# Mutating an antibody Fv against the TFIIH subunit TFB5

The target was general transcription and DNA repair factor IIH subunit TFB5 from Dothideomycetidae, possibly one domain of it: MPRAVAGVLVECDPSIKAILIKIDTEHNHDFIVEDIDDEHVLVKNMKQDELKRLLKEALKDTVKEPEEGSESD

The starting binder was an antibody Fv, made of heavy and light variable domains: VH: QVQLVQSGAEVKKPGASVKVSCKGSGYNFFQLALHWVRQAPGQRLEWIGEIDPELGETKYNQKFKGRVTLTVDISASTAYMELSSLRSEDTAVYYCARQKNWSSNTFDIWGQGTLVTVSS VL: DVVMTQSPLSLPVTPGEPASISCRSSQSLLNKLGNNALNWYLQKPGQSPQLLIYGASKRASGVPDRFSGSGSGTDFTLKISRVEAEDVGVYYCMQGIQLPLTFGQGTKVEIK

Predicted structure:
């Protein structure tokens, strides 16, 4: 079975892209295949969900959730 | 082109349930969260909840807690919203909307809407 | 919940003239990244909402430059420099800083 070579194109605002690049640098460049432009990066297919989880952790205080039986997020 | 196509209008009686589908095409359905928003006649838009298809995570407006369930079928590129214990005040147009990117609550693509009418 | 308040609720306009819509939030929409989590949507008659402005001031793809957004914190403004007939509909602001996500009442723009 042929494998996709290009990865997953991720659109993000420049501030978000900066965070993604920082995460990639901290993880030995394990996530980003190519920095495309100010609002796009190409991410390895098999690493997309891990990068998204790390991003959400880095951003956990930017969207507030109501307290409904949970203290975390 | 990027599209969200919803299932057709529904007429329901109080106490029933409704399940609205939202099929995405023209983009990587797996990658971006989907939100559900409704609009009762002449009223403002009201956020119902969101689902991240990749991470399997849901978040709900507390107003609907216990009555709404959001699911996805990734292989069919389709999201579903099920609302149970319907009341007449649930009569509204229900929209699905795509989150623009991974982090912001910005809806750049909207479905055409599904009218759900609840009457006895 | 964050309360979003728009004014005016009805805005009759003459084509070619400017229009301005105010949106205020009950708490600051400025997130920790320094971005305002404020969006503007237009719902034309019989259509779904469409994104006009995000991040308080950024135009969405395909949105004409006669639309501009401004403001920070709790006070935001949408301006249309020269209203065209196709701009009629209901304009909503929405906050993205806190769940549940909430919308303003809407401002109905119509040709007088």
């Amino acid at each position: 079975m042929p494998r996709a070579v290009a990865g997953v194109l991720v659109e993000c605002d420049p501030s978000i892209k900066a965070i993604l690049i920082k995460i990639d640098t901290e993880h030995n460049h394990d996530f980003i295949v190519e920095d495309i432009d100010d609002e796009h990066v190409l991410v390895k297919n098999m690493k997309q969900d891990e990068l998204k989880r790390l991003l959400k952790e880095a951003l956990k205080d930017t969207v507030k959730e109501p307290e409904e039986g949970s203290e975390s997020d | 082109q990027v599209q969200l196509v919803q299932s057709g209008a529904e007429v329901k009686k109080p106490g029933a349930s409704v399940k609205v589908s939202c099929k995405g095409s023209g983009y990587n359905f797996f990658q971006l969260a989907l939100h559900w928003v409704r609009q009762a006649p002449g009223q403002r838009l009201e956020w119902i909840g969101e689902i991240d298809p990749e991470l399997g995570e849901t978040k709900y407006n507390q107003k609907f807690k216990g009555r709404v369930t959001l699911t996805v079928d990734i292989s069919a590129s389709t999201a579903y919203m099920e609302l149970s214990s319907l009341r007449s005040e649930d009569t509204a147009v229900y929209y699905c909307a795509r989150q623009k990117n991974w982090s912001s609550n910005t809806f750049d693509i909207w479905g055409q809407g599904t009218l759900v009418t609840v009457s006895s | 919940d964050v309360v979003m308040t728009q004014s005016p609720l009805s805005l009759p306009v003459t084509p070619g003239e400017p229009a301005s819509i105010s949106c205020r939030s009950s708490q600051s929409l400025l997130n920790k990244l320094g971005n305002n989590a404020l969006n503007w949507y237009l719902q034309k008659p019989g259509q779904s909402p469409q994104l006009l402005i995000y991040g308080a001031s950024k135009r969405a793809s395909g949105v004409p430059d006669r639309f501009s957004g401004s403001g920070s914190g709790t006070d935001f403004t949408l301006k249309i420099s020269r209203v065209e007939a196709e701009d009629v509909g209901v304009y909503y602001c929405m906050q993205g800083i806190q769940l549940p996500l909430t919308f303003g009442q809407g401002t109905k723009v119509e040709i007088k």

Binder residues carry the prefix H: or L:, target residues carry none, and numbering is sequential along each chain. Every structure and every effect on binding described here was predicted by computation, not measured.

The site included a target helix bearing Gln48, acidic Asp49, and basic Lys52, Arg53 and Lys56, which faced CDR-H2. Beside it, CDR-H3 reached a hydrophobic patch around Val10, Leu51 and Leu55, while CDR-L3 lay along the stretch from Val63 to Pro66. Each step mutated the best design so far and was compared with it.

Step 1. H:Gln31→His/H:Ser103→Arg was predicted to weaken binding greatly. In the starting design, H:Gln31 in CDR-H1 hydrogen-bonded to the backbone of Leu9, and H:Ser103 in CDR-H3 rested against Ile16. The variant could not be placed reliably, so its contacts were unknown. Histidine may have missed the backbone bond, or a long, charged arginine may have fitted poorly beside Ile16. Neither mutation was kept.

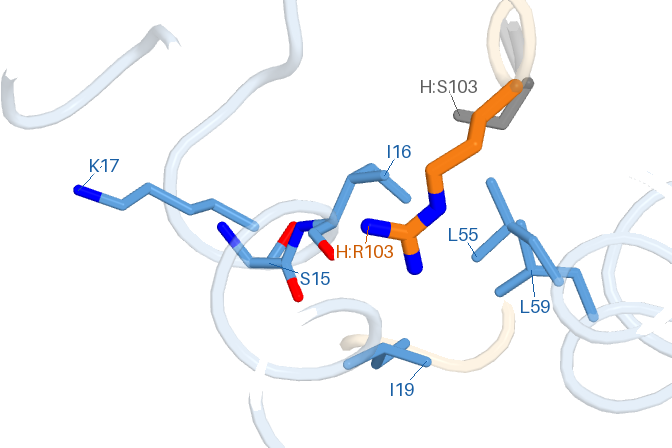
H:Ser103→Arg, laid onto the earlier design's pose near Ile16, Leu55 and Leu59, with the old side chain gray, the new one orange and target residues blue. In every panel, a dashed line is a polar contact in that particular model; the description keeps to bonds found in a majority of the models.

Step 2. H:Glu57→Asn/H:Ser103→Arg also gave a large predicted weakening and was dropped. H:Glu57 in CDR-H2 had formed salt bridges with Arg53 and Lys56, which neutral asparagine cannot make. Again no trustworthy model of the complex emerged. The arginine common to both steps became a suspect, although it had not been tested alone.

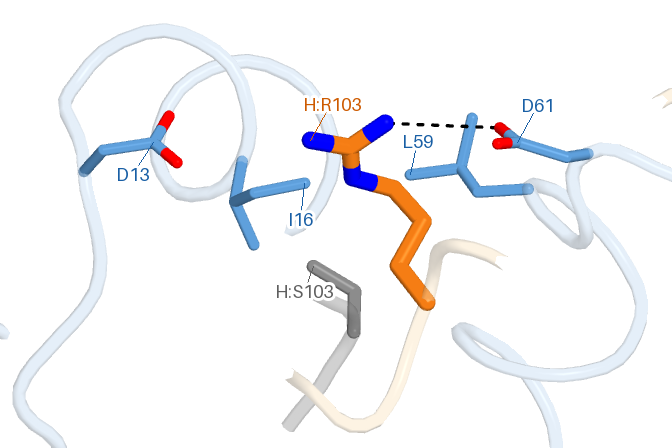
H:Ser103→Arg with target residues Asp13, Ile16, Leu59 and Asp61.

Step 3. With H:Lys100→Asn/L:Leu99→Tyr, binding was predicted to weaken, and the starting design stayed. H:Lys100 in CDR-H3 had made a salt bridge with Glu11, which asparagine only grazed. In CDR-L3, tyrosine preserved the leucine's backbone hydrogen bond with Lys64 and its packing against Val63 and Glu65, but lost Pro66. Either the missing charge pair or the altered packing could have been responsible.

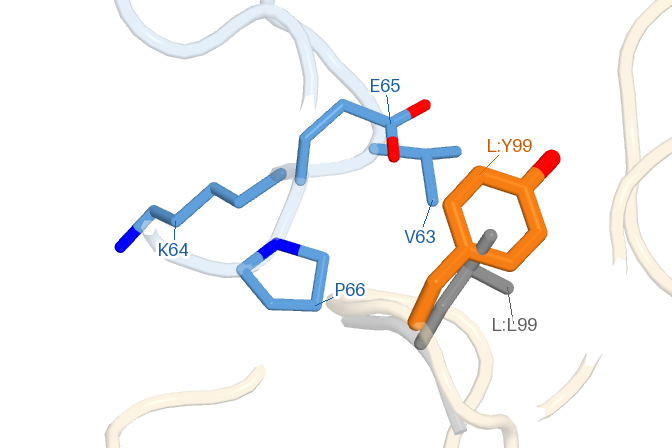
L:Leu99→Tyr beside the target stretch from Val63 to Pro66.

Step 4. L:Tyr54→Met left predicted binding about the same and was not adopted. This framework tyrosine had only brushed Asp13 and Glu39, and methionine made no lasting contact with the target. A salt bridge appeared between L:Lys58 and Glu39, without evident net benefit. The tyrosine seemed to contribute little in this design.

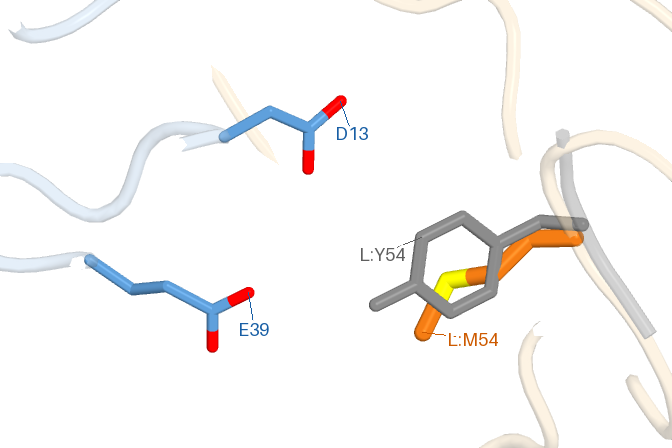
L:Tyr54→Met with target residues Asp13 and Glu39.

Step 5. Binding was predicted to change little with L:Leu99→Asn, so leucine remained. The small, polar asparagine gave up the packing against Val63, Glu65 and Pro66 and the backbone bond with Lys64, retaining only a faint touch on Pro66. The contacts did not explain why this cost so little. A residue can look well engaged in a model and still be replaceable.

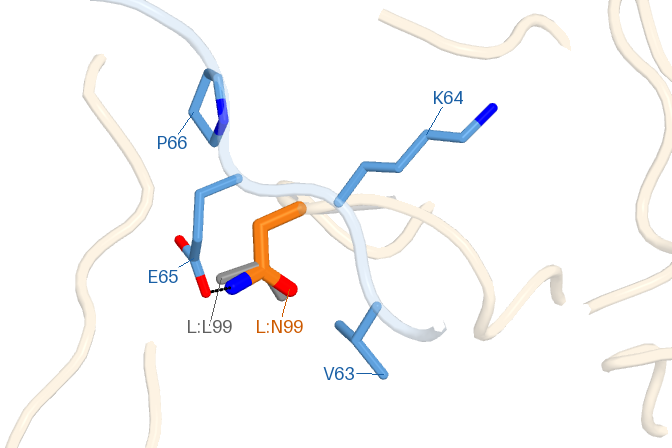
L:Leu99→Asn alongside target residues Val63, Lys64, Glu65 and Pro66.

Step 6. H:Ser103→Lys/H:Asn105→Phe was predicted to weaken binding severely and was discarded. Both mutations enlarged CDR-H3 side chains, one that had lain against Ile16 and one that had scarcely reached Val63. No dependable binding geometry was found. Crowding by phenylalanine was possible, but the result also echoed the earlier variants with a long, positive residue at H:103.

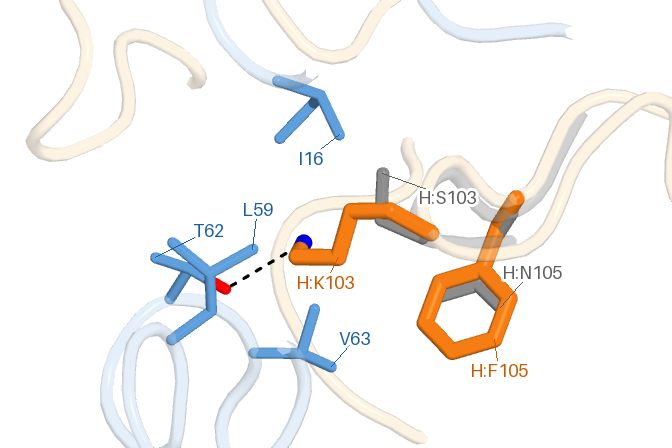
H:Ser103→Lys/H:Asn105→Phe with target residues Ile16, Leu59, Thr62 and Val63.

Step 7. H:Asn105→Gln/L:Tyr54→Phe made no appreciable difference to predicted binding and was not carried forward. Glutamine, though longer than asparagine, still only skimmed Val63. Phenylalanine, lacking the tyrosine hydroxyl, lost the marginal contacts with Asp13 and Glu39. These conservative mutations at the rim apparently neither added nor removed anything important.

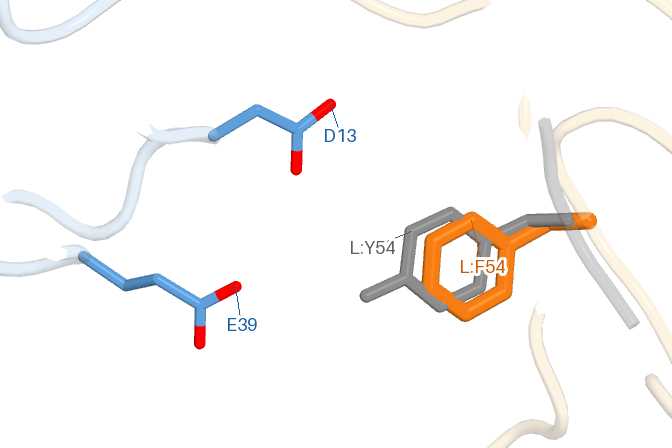
L:Tyr54→Phe with target residues Asp13 and Glu39.

Step 8. H:Ser103→Gly was predicted to strengthen binding, and this variant became the best design so far. Glycine itself made less contact than serine, only lightly touching Ile16 and Leu59. Its neighbors gained, however: H:Asn101 hydrogen-bonded to Asp13, and the backbone of H:Trp102 bonded to that of Glu11. Farther away, H:Lys65 formed a salt bridge with Glu68, while L:Leu33 lost contact with Thr62. Glycine takes little room and permits unusual backbone angles, so it probably let CDR-H3 settle more favorably against the target.

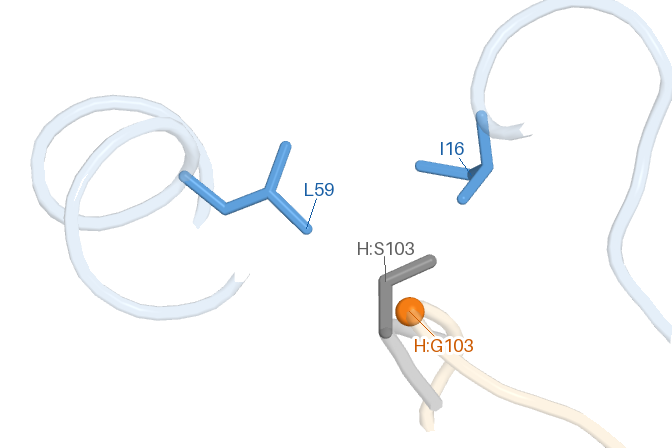
H:Ser103→Gly near target residues Ile16 and Leu59.

Step 9. For H:Asp52→Lys/L:Leu99→Asn, the prediction was much weaker binding, and the pair was rejected. H:Asp52 in CDR-H2 had formed salt bridges with the target's Lys52 and Lys56, while L:Leu99 had lain against Val63 and Glu65. The variant yielded no reliable complex. Because the light-chain mutation had been tolerated in step 5, the likelier cause was the charge reversal, which would set a lysine opposite the target's lysines.

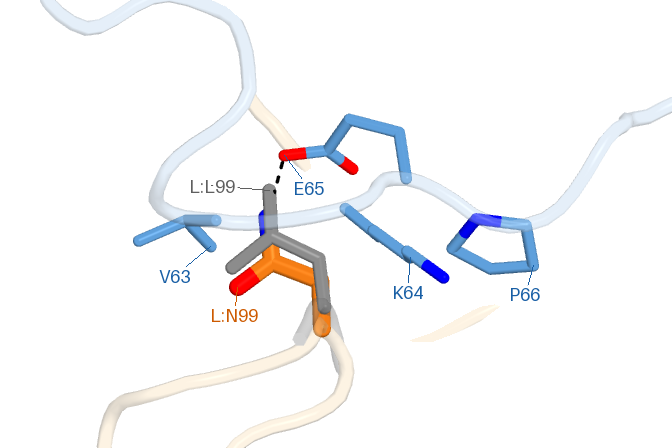
L:Leu99→Asn with the target segment from Val63 to Pro66.

Step 10. H:Leu55→Arg/L:Leu33→His was predicted to weaken binding sharply and was set aside. H:Leu55 in CDR-H2 had spanned Asp49, Lys52, Arg53 and Lys56. Arginine gained a salt bridge with Asp49, but stopped packing against the lysines and brought its positive charge close to Arg53. In CDR-L1, histidine contacted Ile19 and Leu59 where leucine had contacted Ser15 and Ile19. H:Glu54 also lost its hold on Gln48, and H:Asn101 its bond to Asp13. Repulsion and lost contacts plausibly outweighed the new salt bridge, though histidine may have shared the blame.

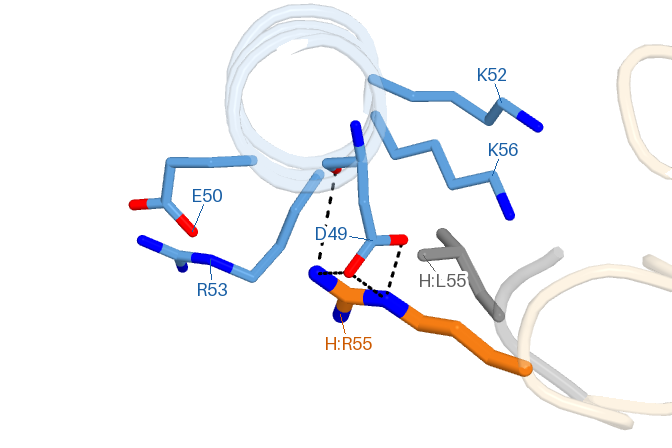
H:Leu55→Arg among target residues Asp49, Glu50, Lys52, Arg53 and Lys56.

Step 11. Binding was predicted to strengthen with H:Glu54→Gln/H:Asn101→Gln, and both mutations joined H:Gly103 in the best design so far. H:Glu54 in CDR-H2 had made a salt bridge with Lys52 while sitting near the like charge of Asp49. Neutral glutamine, which both donates and accepts hydrogen bonds, bonded to Asp49, Lys52 and the backbone of Gln48. In CDR-H3, the longer H:Gln101 kept the bond to the Asp13 side chain and reached its backbone too. These gains apparently outweighed the loss of the salt bridges from H:Lys65 and H:Lys100 and the backbone bond from H:Trp102. Neither mutation could be credited separately.

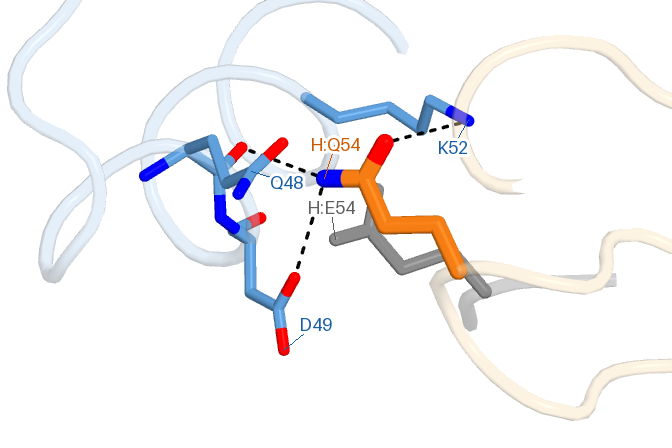
H:Glu54→Gln with target residues Gln48, Asp49 and Lys52.

Step 12. H:Gly103→Lys/L:Asn35→Leu brought a large predicted weakening and was not retained. Lysine pressed against Leu55 and Leu59, which glycine had hardly touched, and the binder shifted on the target. H:Asp52 lost its salt bridge with Lys56, although H:Lys100 regained its own with Glu11. In CDR-L1, leucine lay against Asp13, whereas asparagine had grazed Ser15. The added bulk at H:103 may have displaced the binder, but this pair alone could not establish that.

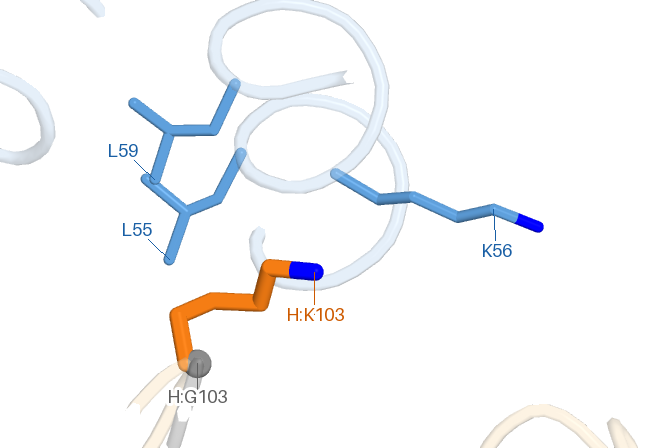
H:Gly103→Lys beside target residues Leu55, Lys56 and Leu59.

Step 13. H:Phe30→Asn/H:Trp102→Gln was predicted to weaken binding greatly, so both aromatic residues stayed. The tryptophan in CDR-H3 had packed against Val10, Leu20, Leu51, Lys52 and Leu55, and glutamine retained only Leu55. In CDR-H1, asparagine merely brushed Gln48 and Lys52, where phenylalanine had rested on Gln48. The binder moved, and L:Lys58 lost a salt bridge with Asp13. Replacing a broad ring with a polar amide in the hydrophobic patch was probably the larger cost, though it was not isolated.

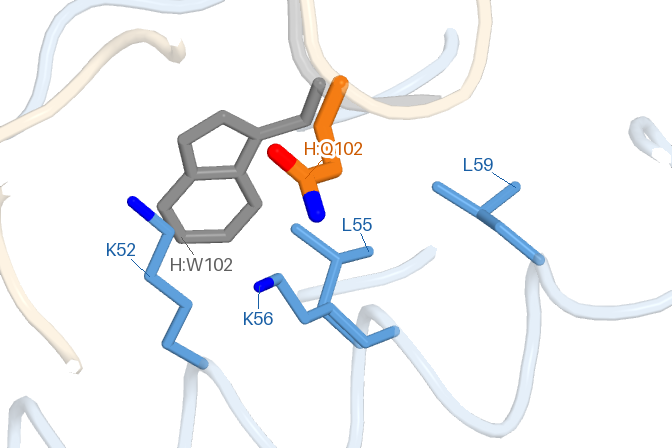
H:Trp102→Gln, with the old binder laid onto the new pose, near Lys52, Leu55, Lys56 and Leu59.

Step 14. On its own, H:Gly103→Lys was predicted to weaken binding, and glycine was kept. Lysine packed against Leu55, Lys56 and Leu59, and the binder shifted again, separating H:Asp52 from Lys56 and H:Leu55 from Asp49. More contact at one position thus seemed to come at the expense of the fit elsewhere. The penalty was smaller than in step 12, suggesting that L:Asn35→Leu had added to the harm in that setting.

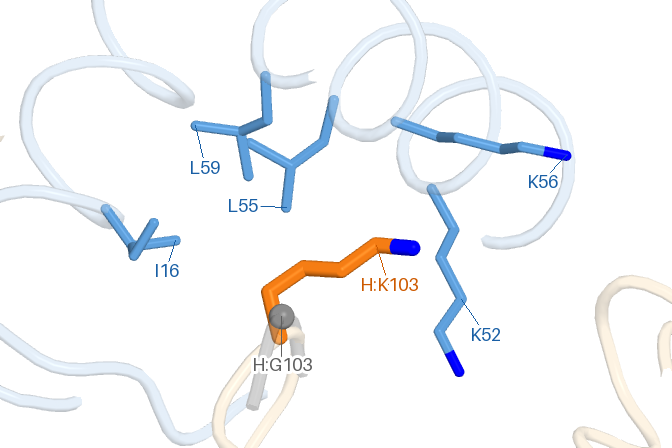
H:Gly103→Lys with target residues Ile16, Lys52, Leu55, Lys56 and Leu59.

Step 15. H:Phe30→Tyr/L:Asn35→Leu was predicted to strengthen binding, and both mutations entered the best design so far. Tyrosine preserved the ring's packing against Gln48 and added packing and a hydrogen bond with Asp49, a natural partner for its hydroxyl. L:Leu35 only skimmed Ser15, as asparagine had. The contacts pointed to tyrosine as the source of the gain, but no variant tested it alone.

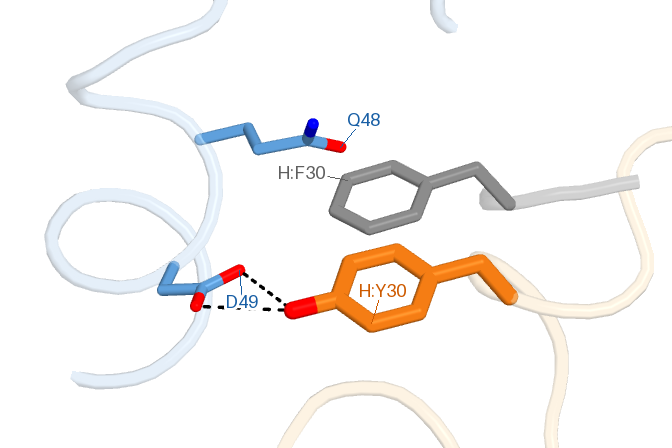
H:Phe30→Tyr next to target residues Gln48 and Asp49.

Step 16. Weaker binding was predicted for H:Trp102→Tyr/L:Leu99→Tyr, and neither mutation was kept. H:Tyr102 still met Lys52 and Leu55, but exchanged Val10, Leu20 and Leu51 for Lys56 and Leu59. H:Asp52 and H:Leu55 lost their interactions with Lys56, and H:Gln54 its packing against Asp49. Since L:Tyr99 reproduced the leucine's contacts, the likelier explanation was that the smaller ring at H:102 could not fill the hydrophobic patch as tryptophan had.

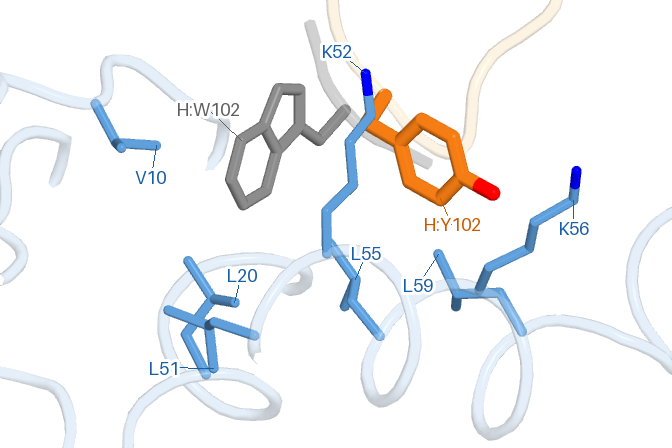
H:Trp102→Tyr among target residues Val10, Leu20, Leu51, Lys52, Leu55, Lys56 and Leu59.

The best design overall came from step 15. It carried H:Phe30→Tyr/H:Glu54→Gln/H:Asn101→Gln/H:Ser103→Gly/L:Asn35→Leu and was predicted to bind far more strongly than the starting design, with a confidently modelled interface.

Its sequence was: VH: QVQLVQSGAEVKKPGASVKVSCKGSGYNFYQLALHWVRQAPGQRLEWIGEIDPQLGETKYNQKFKGRVTLTVDISASTAYMELSSLRSEDTAVYYCARQKQWGSNTFDIWGQGTLVTVSS VL: DVVMTQSPLSLPVTPGEPASISCRSSQSLLNKLGLNALNWYLQKPGQSPQLLIYGASKRASGVPDRFSGSGSGTDFTLKISRVEAEDVGVYYCMQGIQLPLTFGQGTKVEIK

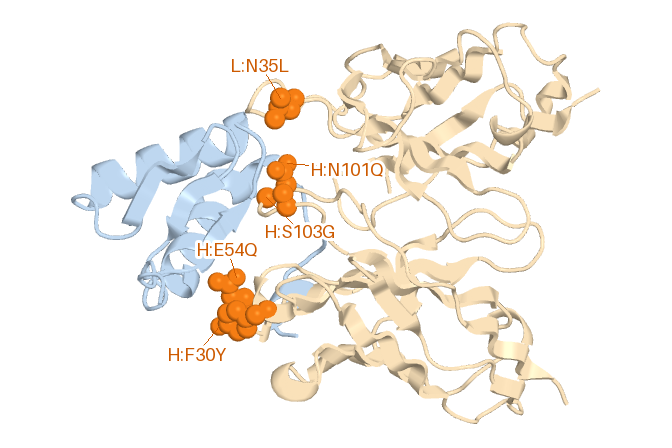
The whole final complex, with the target pale blue, the binder pale orange and the side chains that differ from the start as orange spheres.

Against this target, the predictions favored an interface carried mainly by the heavy chain. In CDR-H3, they favored tryptophan at H:102 for the patch around Val10, Leu20, Leu51 and Leu55, with glycine beside it at H:103. In CDR-H2, they favored acidic residues at H:52 and H:57 opposite the basic face of the helix, with leucine at H:55 lying across it. Near Asp49 and Asp13, the preferred design used neutral hydrogen-bonding side chains, namely H:Tyr30, H:Gln54 and H:Gln101, although each arrived as part of a pair. L:54, L:99 and H:105 tolerated some substitutions without benefit.

The predictions argued against long, positive side chains at H:103, positive charge facing Lys52, Arg53 and Lys56, and smaller or more polar replacements for H:Trp102. They favored added contacts when the packing of that tryptophan and the salt bridges of H:Asp52 and H:Glu57 stayed intact.